# Fitting a helical minibinder to a YCII-related domain

How do you cover a surface that is part oily and part polar? This site, on a YCII-related domain-containing protein from Solirubrobacterales, mixes aromatic rings with charged side chains and exposed loop backbone. A binder must bury the rings without stranding polar groups that lose their water. Every structure and binding effect here is a computer model's judgment, not a measurement.

Here is the target: MPSFLFSFRAPRDYAPTADTRADWNGFFQGLSPHLEDIGNPIFSRQSVGETGGATVLGGYTLINAGSLEEARELAAGCPLVTRGGGVEIGEITPLSEMPGATRAGSQTTTA

And our starting minibinder: QTFEELIKSEPDLKDLMKRYKRFYKQYLKLMKKLRENPGGDDAKELKNKIAFLEMWMMAIEAEIVFIAAEKLKKQQ

Backbone model:
Amino acid sequence: MPSFLFSFRAPRDYAPTADTRADWNGFFQGLSPHLEDIGNPIFSRQSVGETGGATVLGGYTLINAGSLEEARELAAGCPLVTRGGGVEIGEITPLSEMPGATRAGSQTTTA
Amino acid sequence: QTFEELIKSEPDLKDLMKRYKRFYKQYLKLMKKLRENPGGDDAKELKNKIAFLEMWMMAIEAEIVFIAAEKLKKQQ
Repeated sequence: MPSFLFSFRAPRDYAPTADTRADWNGFFQGLSPHLEDIGNPIFSRQSVGETGGATVLGGYTLINAGSLEEARELAAGCPLVTRGGGVEIGEITPLSEMPGATRAGSQTTTA
Repeated sequence: QTFEELIKSEPDLKDLMKRYKRFYKQYLKLMKKLRENPGGDDAKELKNKIAFLEMWMMAIEAEIVFIAAEKLKKQQ
């Protein structure tokens, strides 16, 4: 199942309120069947080159989904989307899983 | 089987508890800093960080409970 990075982009002065906390809780509950890694908040940031703009990196989550479109639909519920922020989504393709990357790429599943 | 036994035996729950404890330690440190200088120039930034930590801790608690409930159902 493909993995996706949700990179949370928040306004500099963003702070959860009582109603946005409920929305965040609902957002993460909706992600729960798809969670690979609930992630972490990010408070210490720097940039090199052209990044950012009106928003800053506030945290990340890793999820599994069948497609980028499904990942976008899951991210649409993020409370940041209506508060001047949003979610930057990237599909993760590890080099070890690329077709033809190695002849030793075959794997025995143990589970 | 108790909840604490389940957390210790399940790697994903153990990792979530470790992150929760790390966030809680950071939360306490920021609360102390804010209490020591509540009118300081960084008070708004500290309150913002504390609010984000509370939100992430709450999300982790919910995920731990969800995973633990699923695993206990399968063991019955």

The binder's third helix makes most of the contacts, helped by its second. Each round mutates the binder and compares it with the baseline, the best design so far.

## Round 1: Lys49→Asn and Glu63→Leu

This pair is predicted to bind more weakly. Both third-helix positions stay in contact: Asn49 with target Phe43, and Leu63 with target Ser32, Leu35 and Ile38. But leucine cannot make glutamate's hydrogen bond to Ser32, a plausible cost.

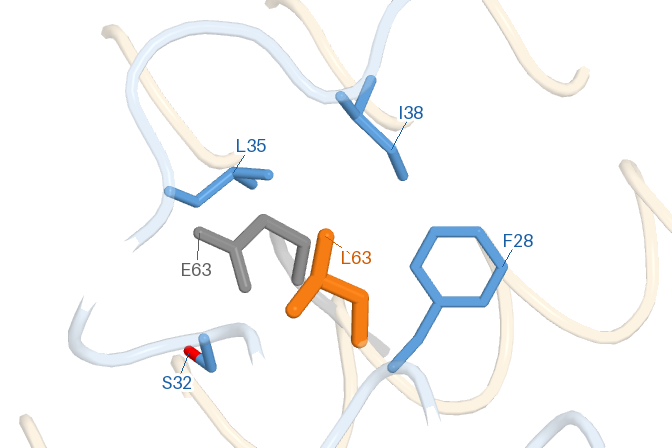
Glu63→Leu, with the old side chain gray, the new orange, and target Phe28, Ser32, Leu35 and Ile38 blue. Throughout, dashed lines are the polar contacts of just the one model drawn; the text goes by what most predictions agree on, which may be fewer bonds.

## Round 2: Arg22→Tyr and Ala59→Gly

Predicted binding hardly moves, so the baseline stays. On the second helix, Tyr22 gives up arginine's hydrogen bond to target Asn40. On the third, Gly59 only grazes target Phe28 and Ile38, where alanine packed. New contacts from binder Phe52 and Ala62 may compensate.

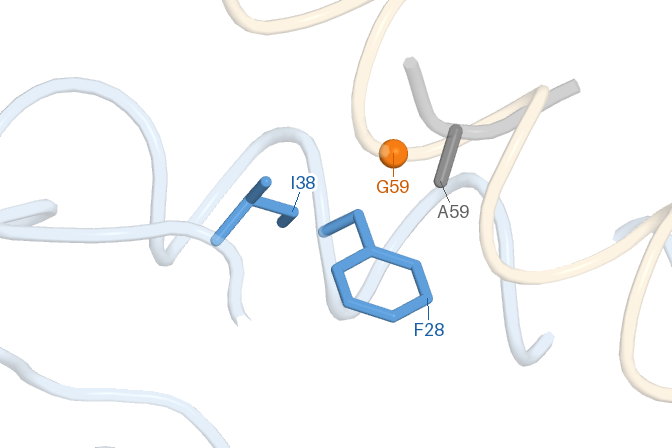
Ala59→Gly beside target Phe28 and Ile38.

## Round 3: Phe52→Met

The predicted effect is positive, and Met52 enters the baseline. This third-helix methionine keeps the ring's contacts with target Tyr14 and Phe43 and adds Pro16. A flexible hydrophobic chain may follow this uneven surface more closely than a rigid ring.

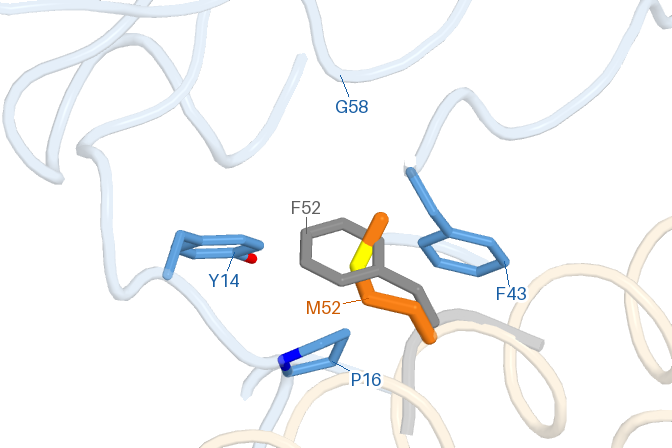
Phe52→Met among target Tyr14, Pro16, Phe43 and Gly58.

## Round 4: Arg22→Glu

This design is expected to be a much weaker binder, and we drop it. Arginine only brushed target Asn40, and glutamate has no stable partner. Farther away, binder Met52 loses target Pro16 and binder Trp56 loses target Phe28. Since tyrosine was accommodated here, we might suspect the negative charge, although no direct contact explains the penalty.

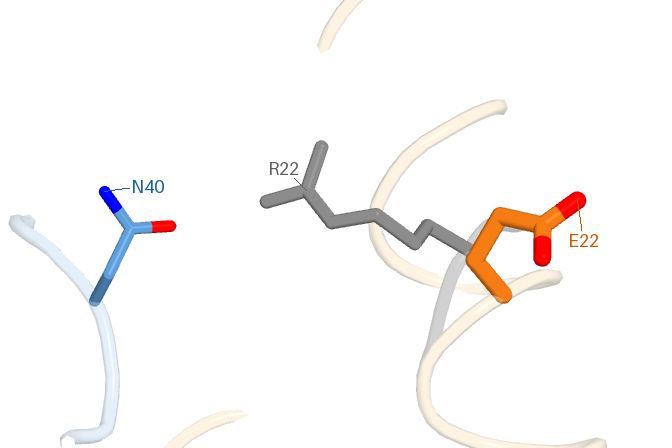
Arg22→Glu near target Asn40.

## Round 5: Met58→Gln and Phe66→Tyr

Together these are predicted to bind more tightly, and we keep both. Binder Met58 lay against target Arg21 and Asn25; glutamine's amide now hydrogen-bonds to Asn25, a natural match for a polar patch. Farther along the helix, Tyr66 covers target Ser32 and Pro33 as phenylalanine did. The new bond is an appealing explanation, but either mutation could contribute.

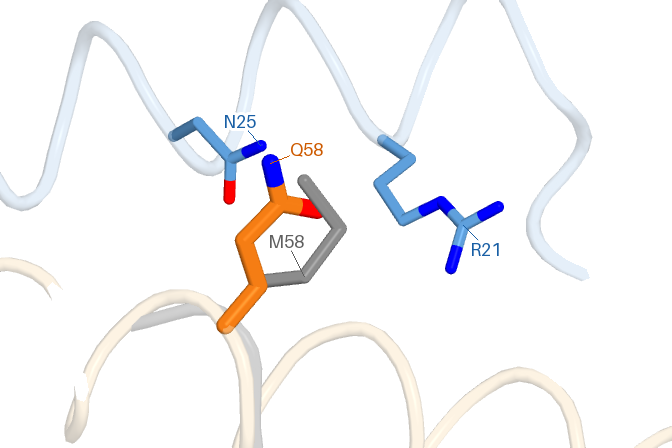
Met58→Gln facing target Arg21 and Asn25.

## Round 6: Arg19→Glu and Arg22→Glu

The predicted effect is strongly negative. On the second helix, Arg19 had a salt bridge to target Asp37 and a hydrogen bond to the backbone of target Gly39. Glu19 loses both and puts like charges close together. Repulsion seems likely, though Glu22, again without a partner, was already very costly alone.

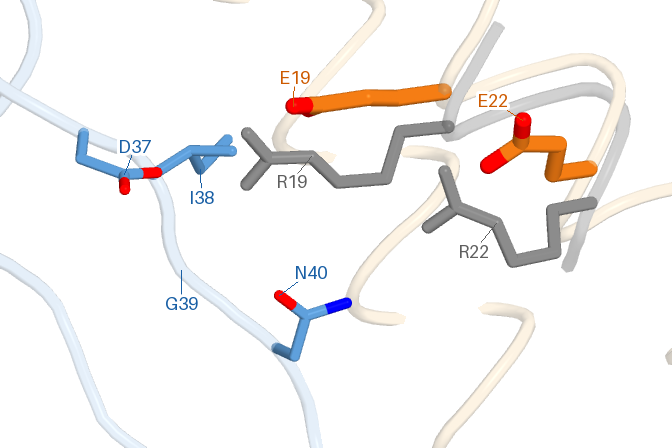
Arg19→Glu and Arg22→Glu by target Asp37, Ile38, Gly39 and Asn40.

## Round 7: Gln26→Arg and Ala59→Pro

We get a design predicted to bind far worse. The contacts don't show why: Arg26 rests on target Phe43, which glutamine scarcely reached, and Pro59 meets target Phe28 as alanine did. Proline lacks the backbone hydrogen that a helix needs, so it may distort the main binding helix.

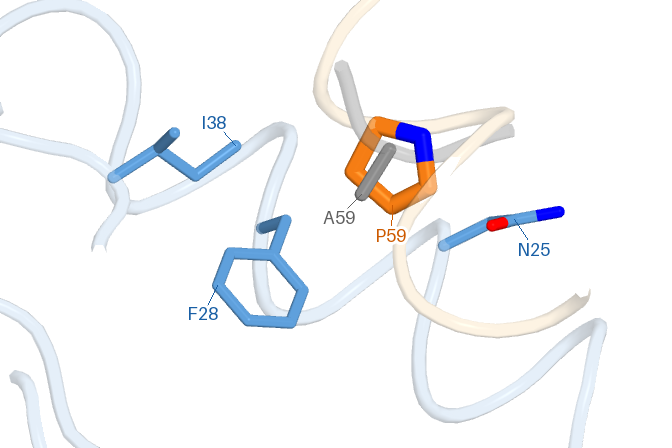
Ala59→Pro near target Asn25, Phe28 and Ile38.

## Round 8: Leu16→Phe and Ile60→Val

These mutations are predicted to be damaging. Phe16, on the second helix, leans on target Ile38, which leucine hardly touched, while the smaller Val60 retains isoleucine's contact with it. Redistributing bulk might spoil the fit between the binder's helices, but the target contacts offer no clear cause.

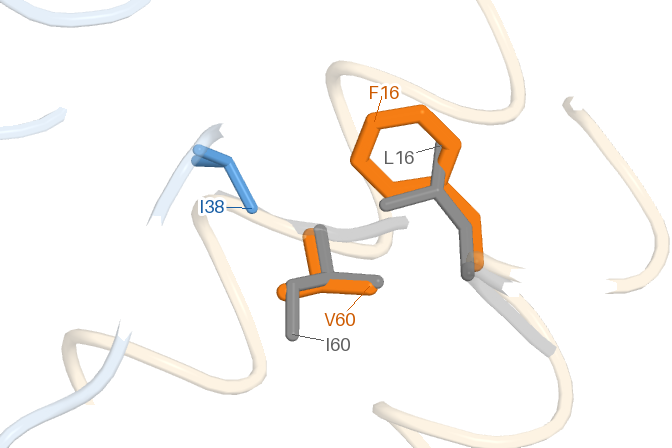
Leu16→Phe and Ile60→Val around target Ile38.

## Round 9: Gln58→Asn and Tyr66→Gln

The variant is predicted to bind more weakly. Binder Asn58, one carbon shorter than glutamine, loses the hydrogen bond to target Asn25. Gln66 skims target Ser32 and leaves Pro33, both of which the ring covered. Reach seems to matter at one or both positions.

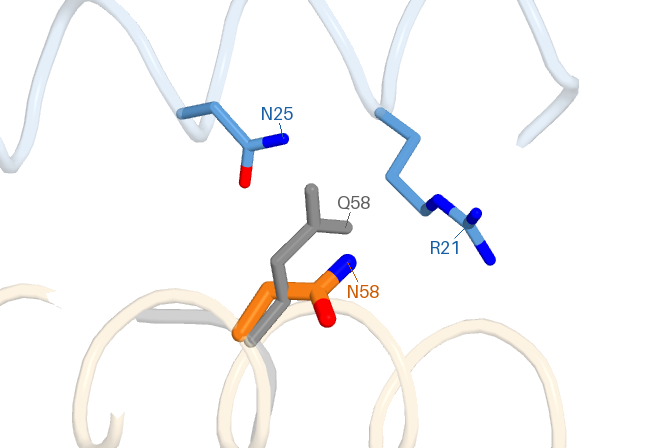
Gln58→Asn opposite target Arg21 and Asn25.

## Round 10: Lys25→Arg and Leu53→Ala

The predicted effect is negative, leaving the baseline unchanged. Neither lysine nor arginine at binder position 25 holds a target contact. On the third helix, alanine largely gives up leucine's packing against target Phe43. That loss may contribute, but the pair doesn't isolate it.

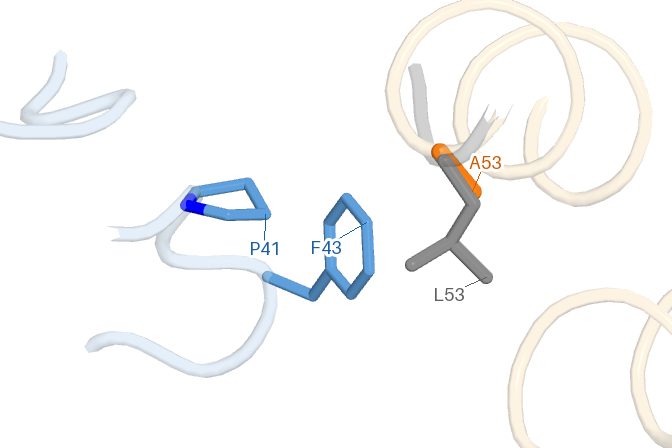
Leu53→Ala beside target Pro41 and Phe43.

## Round 11: Asn48→Leu and Ala51→Gly

This combination is predicted to be advantageous and becomes the baseline. Early in the third helix, Asn48 lay against target Ala15; leucine instead meets target Tyr14, a suitable hydrophobic partner. Gly51, like alanine, makes only glancing contact, but may allow a closer approach.

The wider interface shifts too. Binder Lys47 picks up target Ala15, and binder Glu54 hydrogen-bonds to target Thr20. Binder Met52 trades target Pro16 for target Gly58, and Arg19 loses its salt bridge.

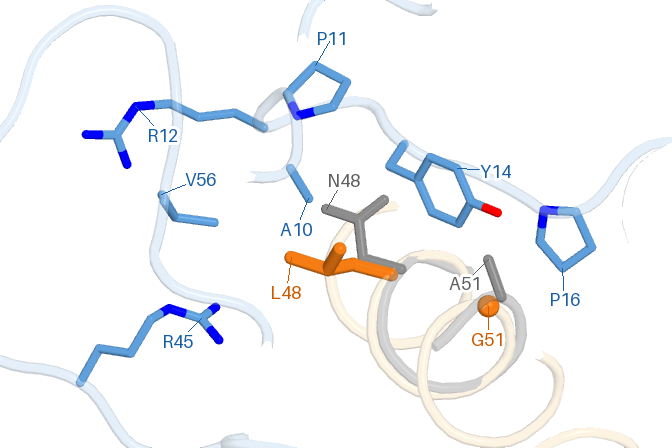
Asn48→Leu and Ala51→Gly, with the old binder overlaid on the new pose, near target Tyr14, Pro16 and Arg45.

## Round 12: Met55→Ala and Trp56→Phe

Predicted binding is about level, so we keep neither. Mid-helix, Met55 touched target Phe8, Trp24 and Phe28; alanine retains only Trp24. Binder Phe56 occupies much the same site as tryptophan but, with no ring nitrogen, loses the hydrogen bonds to the target backbone at Ile38 and Gly39. The contacts don't explain why these losses cost so little.

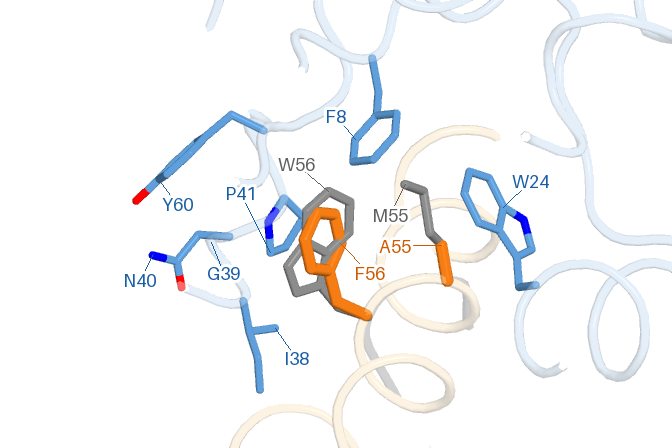
Trp56→Phe and Met55→Ala among target Phe8, Trp24, Ile38 to Pro41, and Tyr60.

## Round 13: Trp56→Phe and Gln58→Met

The pair is predicted to be tolerated, without displacing the baseline. Phe56 still lies along target Gly39 to Pro41. Binder Met58 preserves glutamine's packing on target Arg21, Trp24 and Asn25, minus the hydrogen bond. Binder Glu61 now bonds to Asn25, perhaps standing in.

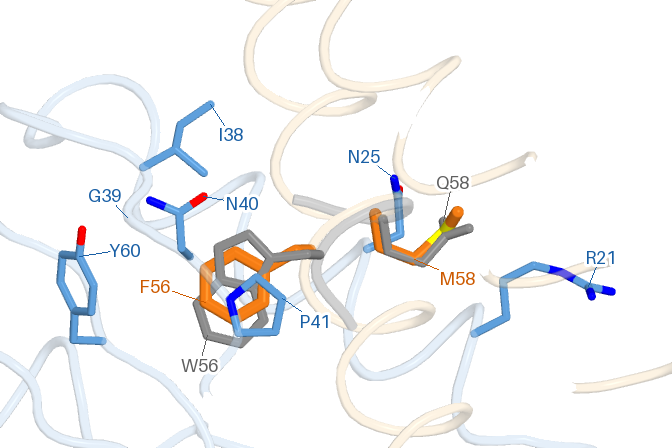
Trp56→Phe and Gln58→Met with target Arg21, Asn25, Ile38 to Pro41, and Tyr60.

## Round 14: Leu53→Ala and Glu61→Lys

The predicted effect is neutral, and the baseline stands. Binder position 61 just brushes target Asn25 with either charge. Ala53 again withdraws from target Phe43, but binder Gln26 now packs there. So the need for leucine may depend on its surroundings.

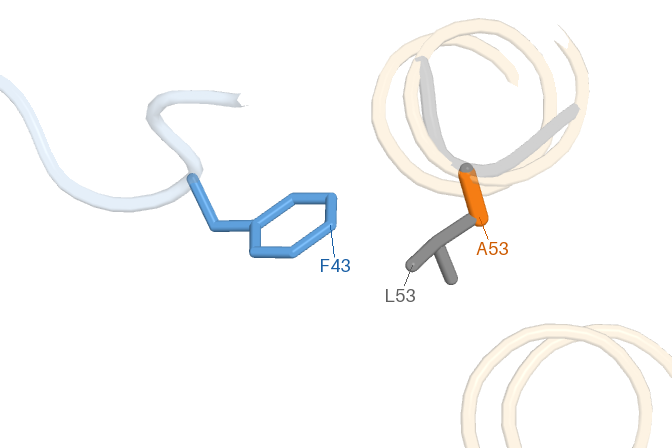
Leu53→Ala next to target Phe43.

## Round 15: Trp56→Phe

Alone, this mutation leaves predicted binding essentially unchanged, and we retain tryptophan. Phenylalanine loses target Phe8 and the backbone hydrogen bonds, yet packs along target Ile38 to Pro41, Gly59 and Tyr60. Filling the site with a ring appears to be enough.

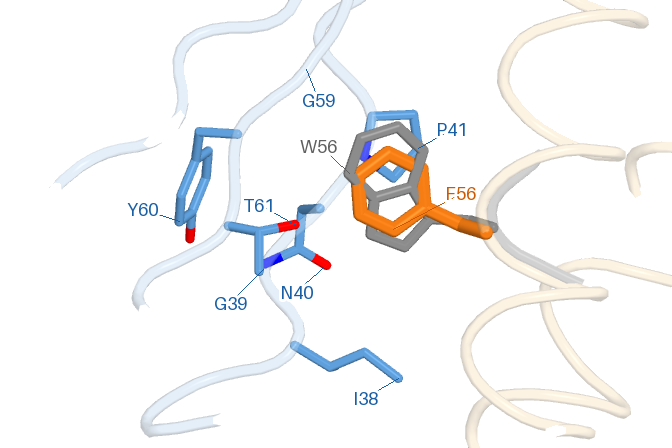
Trp56→Phe against target Ile38 to Pro41 and Gly59 to Thr61.

## Round 16: Trp56→Phe and Glu63→Gln

These are predicted to bind about as well as the baseline, which stays. Phe56 again replaces hydrogen bonding with packing, here reaching target Thr61. Gln63 preserves glutamate's bond to target Ser32 and its contacts with Leu35 and Ile38. Recalling leucine here, we can infer that hydrogen bonding may matter more than charge.

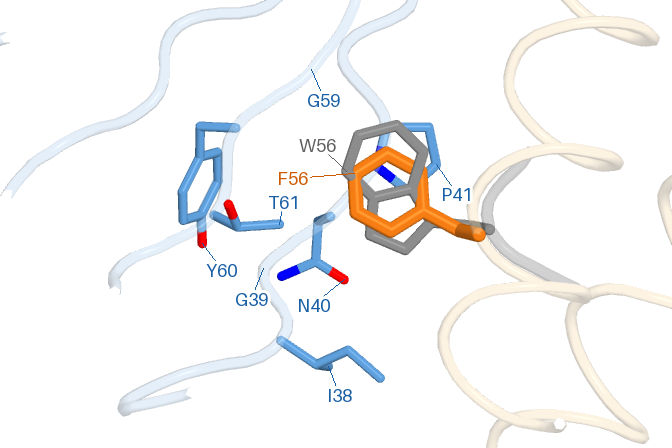
Trp56→Phe near target Ile38 to Pro41 and Gly59 to Thr61.

## Round 17: Arg19→Tyr

The mutation is predicted to be tolerated, but isn't adopted. Tyrosine loses arginine's bond to the backbone of target Gly39 and finds no lasting partner. Binder Trp56 also loses its backbone bonds, while Met52 gains target Phe43. With its salt bridge already gone, arginine seems replaceable.

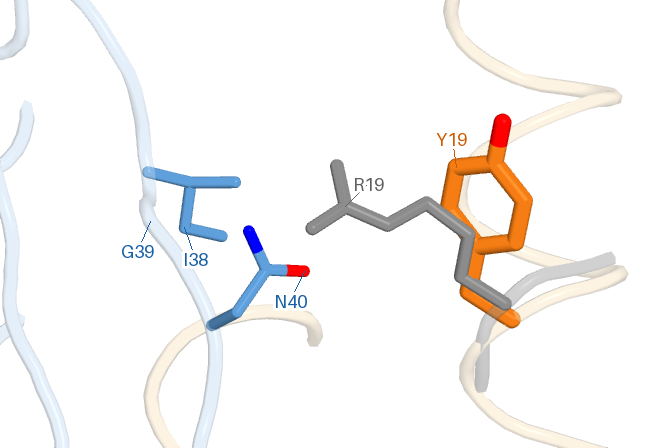
Arg19→Tyr beside target Ile38, Gly39 and Asn40.

## What this target wants

Our best design comes from round 11 and carries Asn48→Leu, Ala51→Gly, Phe52→Met, Met58→Gln and Phe66→Tyr. It is predicted to bind far better than the start, with a confidently modelled interface.

Its sequence is: QTFEELIKSEPDLKDLMKRYKRFYKQYLKLMKKLRENPGGDDAKELKLKIGMLEMWMQAIEAEIVYIAAEKLKKQQ

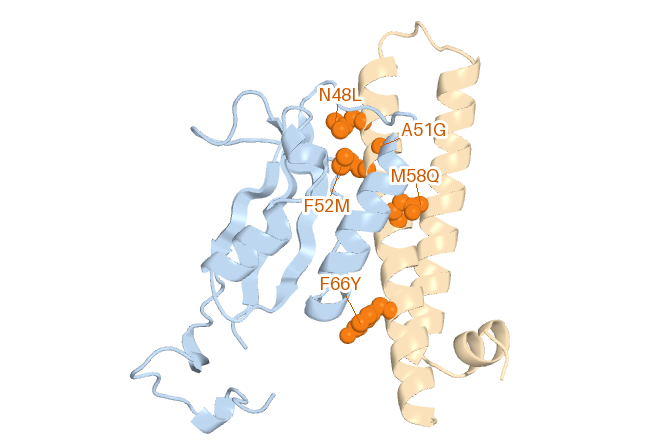
The final complex, with the target pale blue, the binder pale orange, and side chains that differ from the start as orange spheres.

The predictions favor an unbroken third helix carrying the interface. At one end, they favor hydrophobic Leu48 and flexible Met52 against target Tyr14, with tiny Gly51 alongside. In the middle, binder position 56 suits an aromatic ring, tryptophan or phenylalanine, against the target's Ile38 to Pro41 loop.

Beyond that, they favor glutamine or methionine at binder position 58 to reach target Asn25, and a small residue at 59. Position 63 suits glutamate or glutamine bonding to target Ser32, and 66 a ring over target Pro33. Several of these preferences rest on paired mutations.

Above all, the predictions argue against glutamate at binder position 22. With less certainty, they also discourage glutamate at 19, proline at 59, a purely hydrophobic residue at 63, and shortening 58 and 66 together.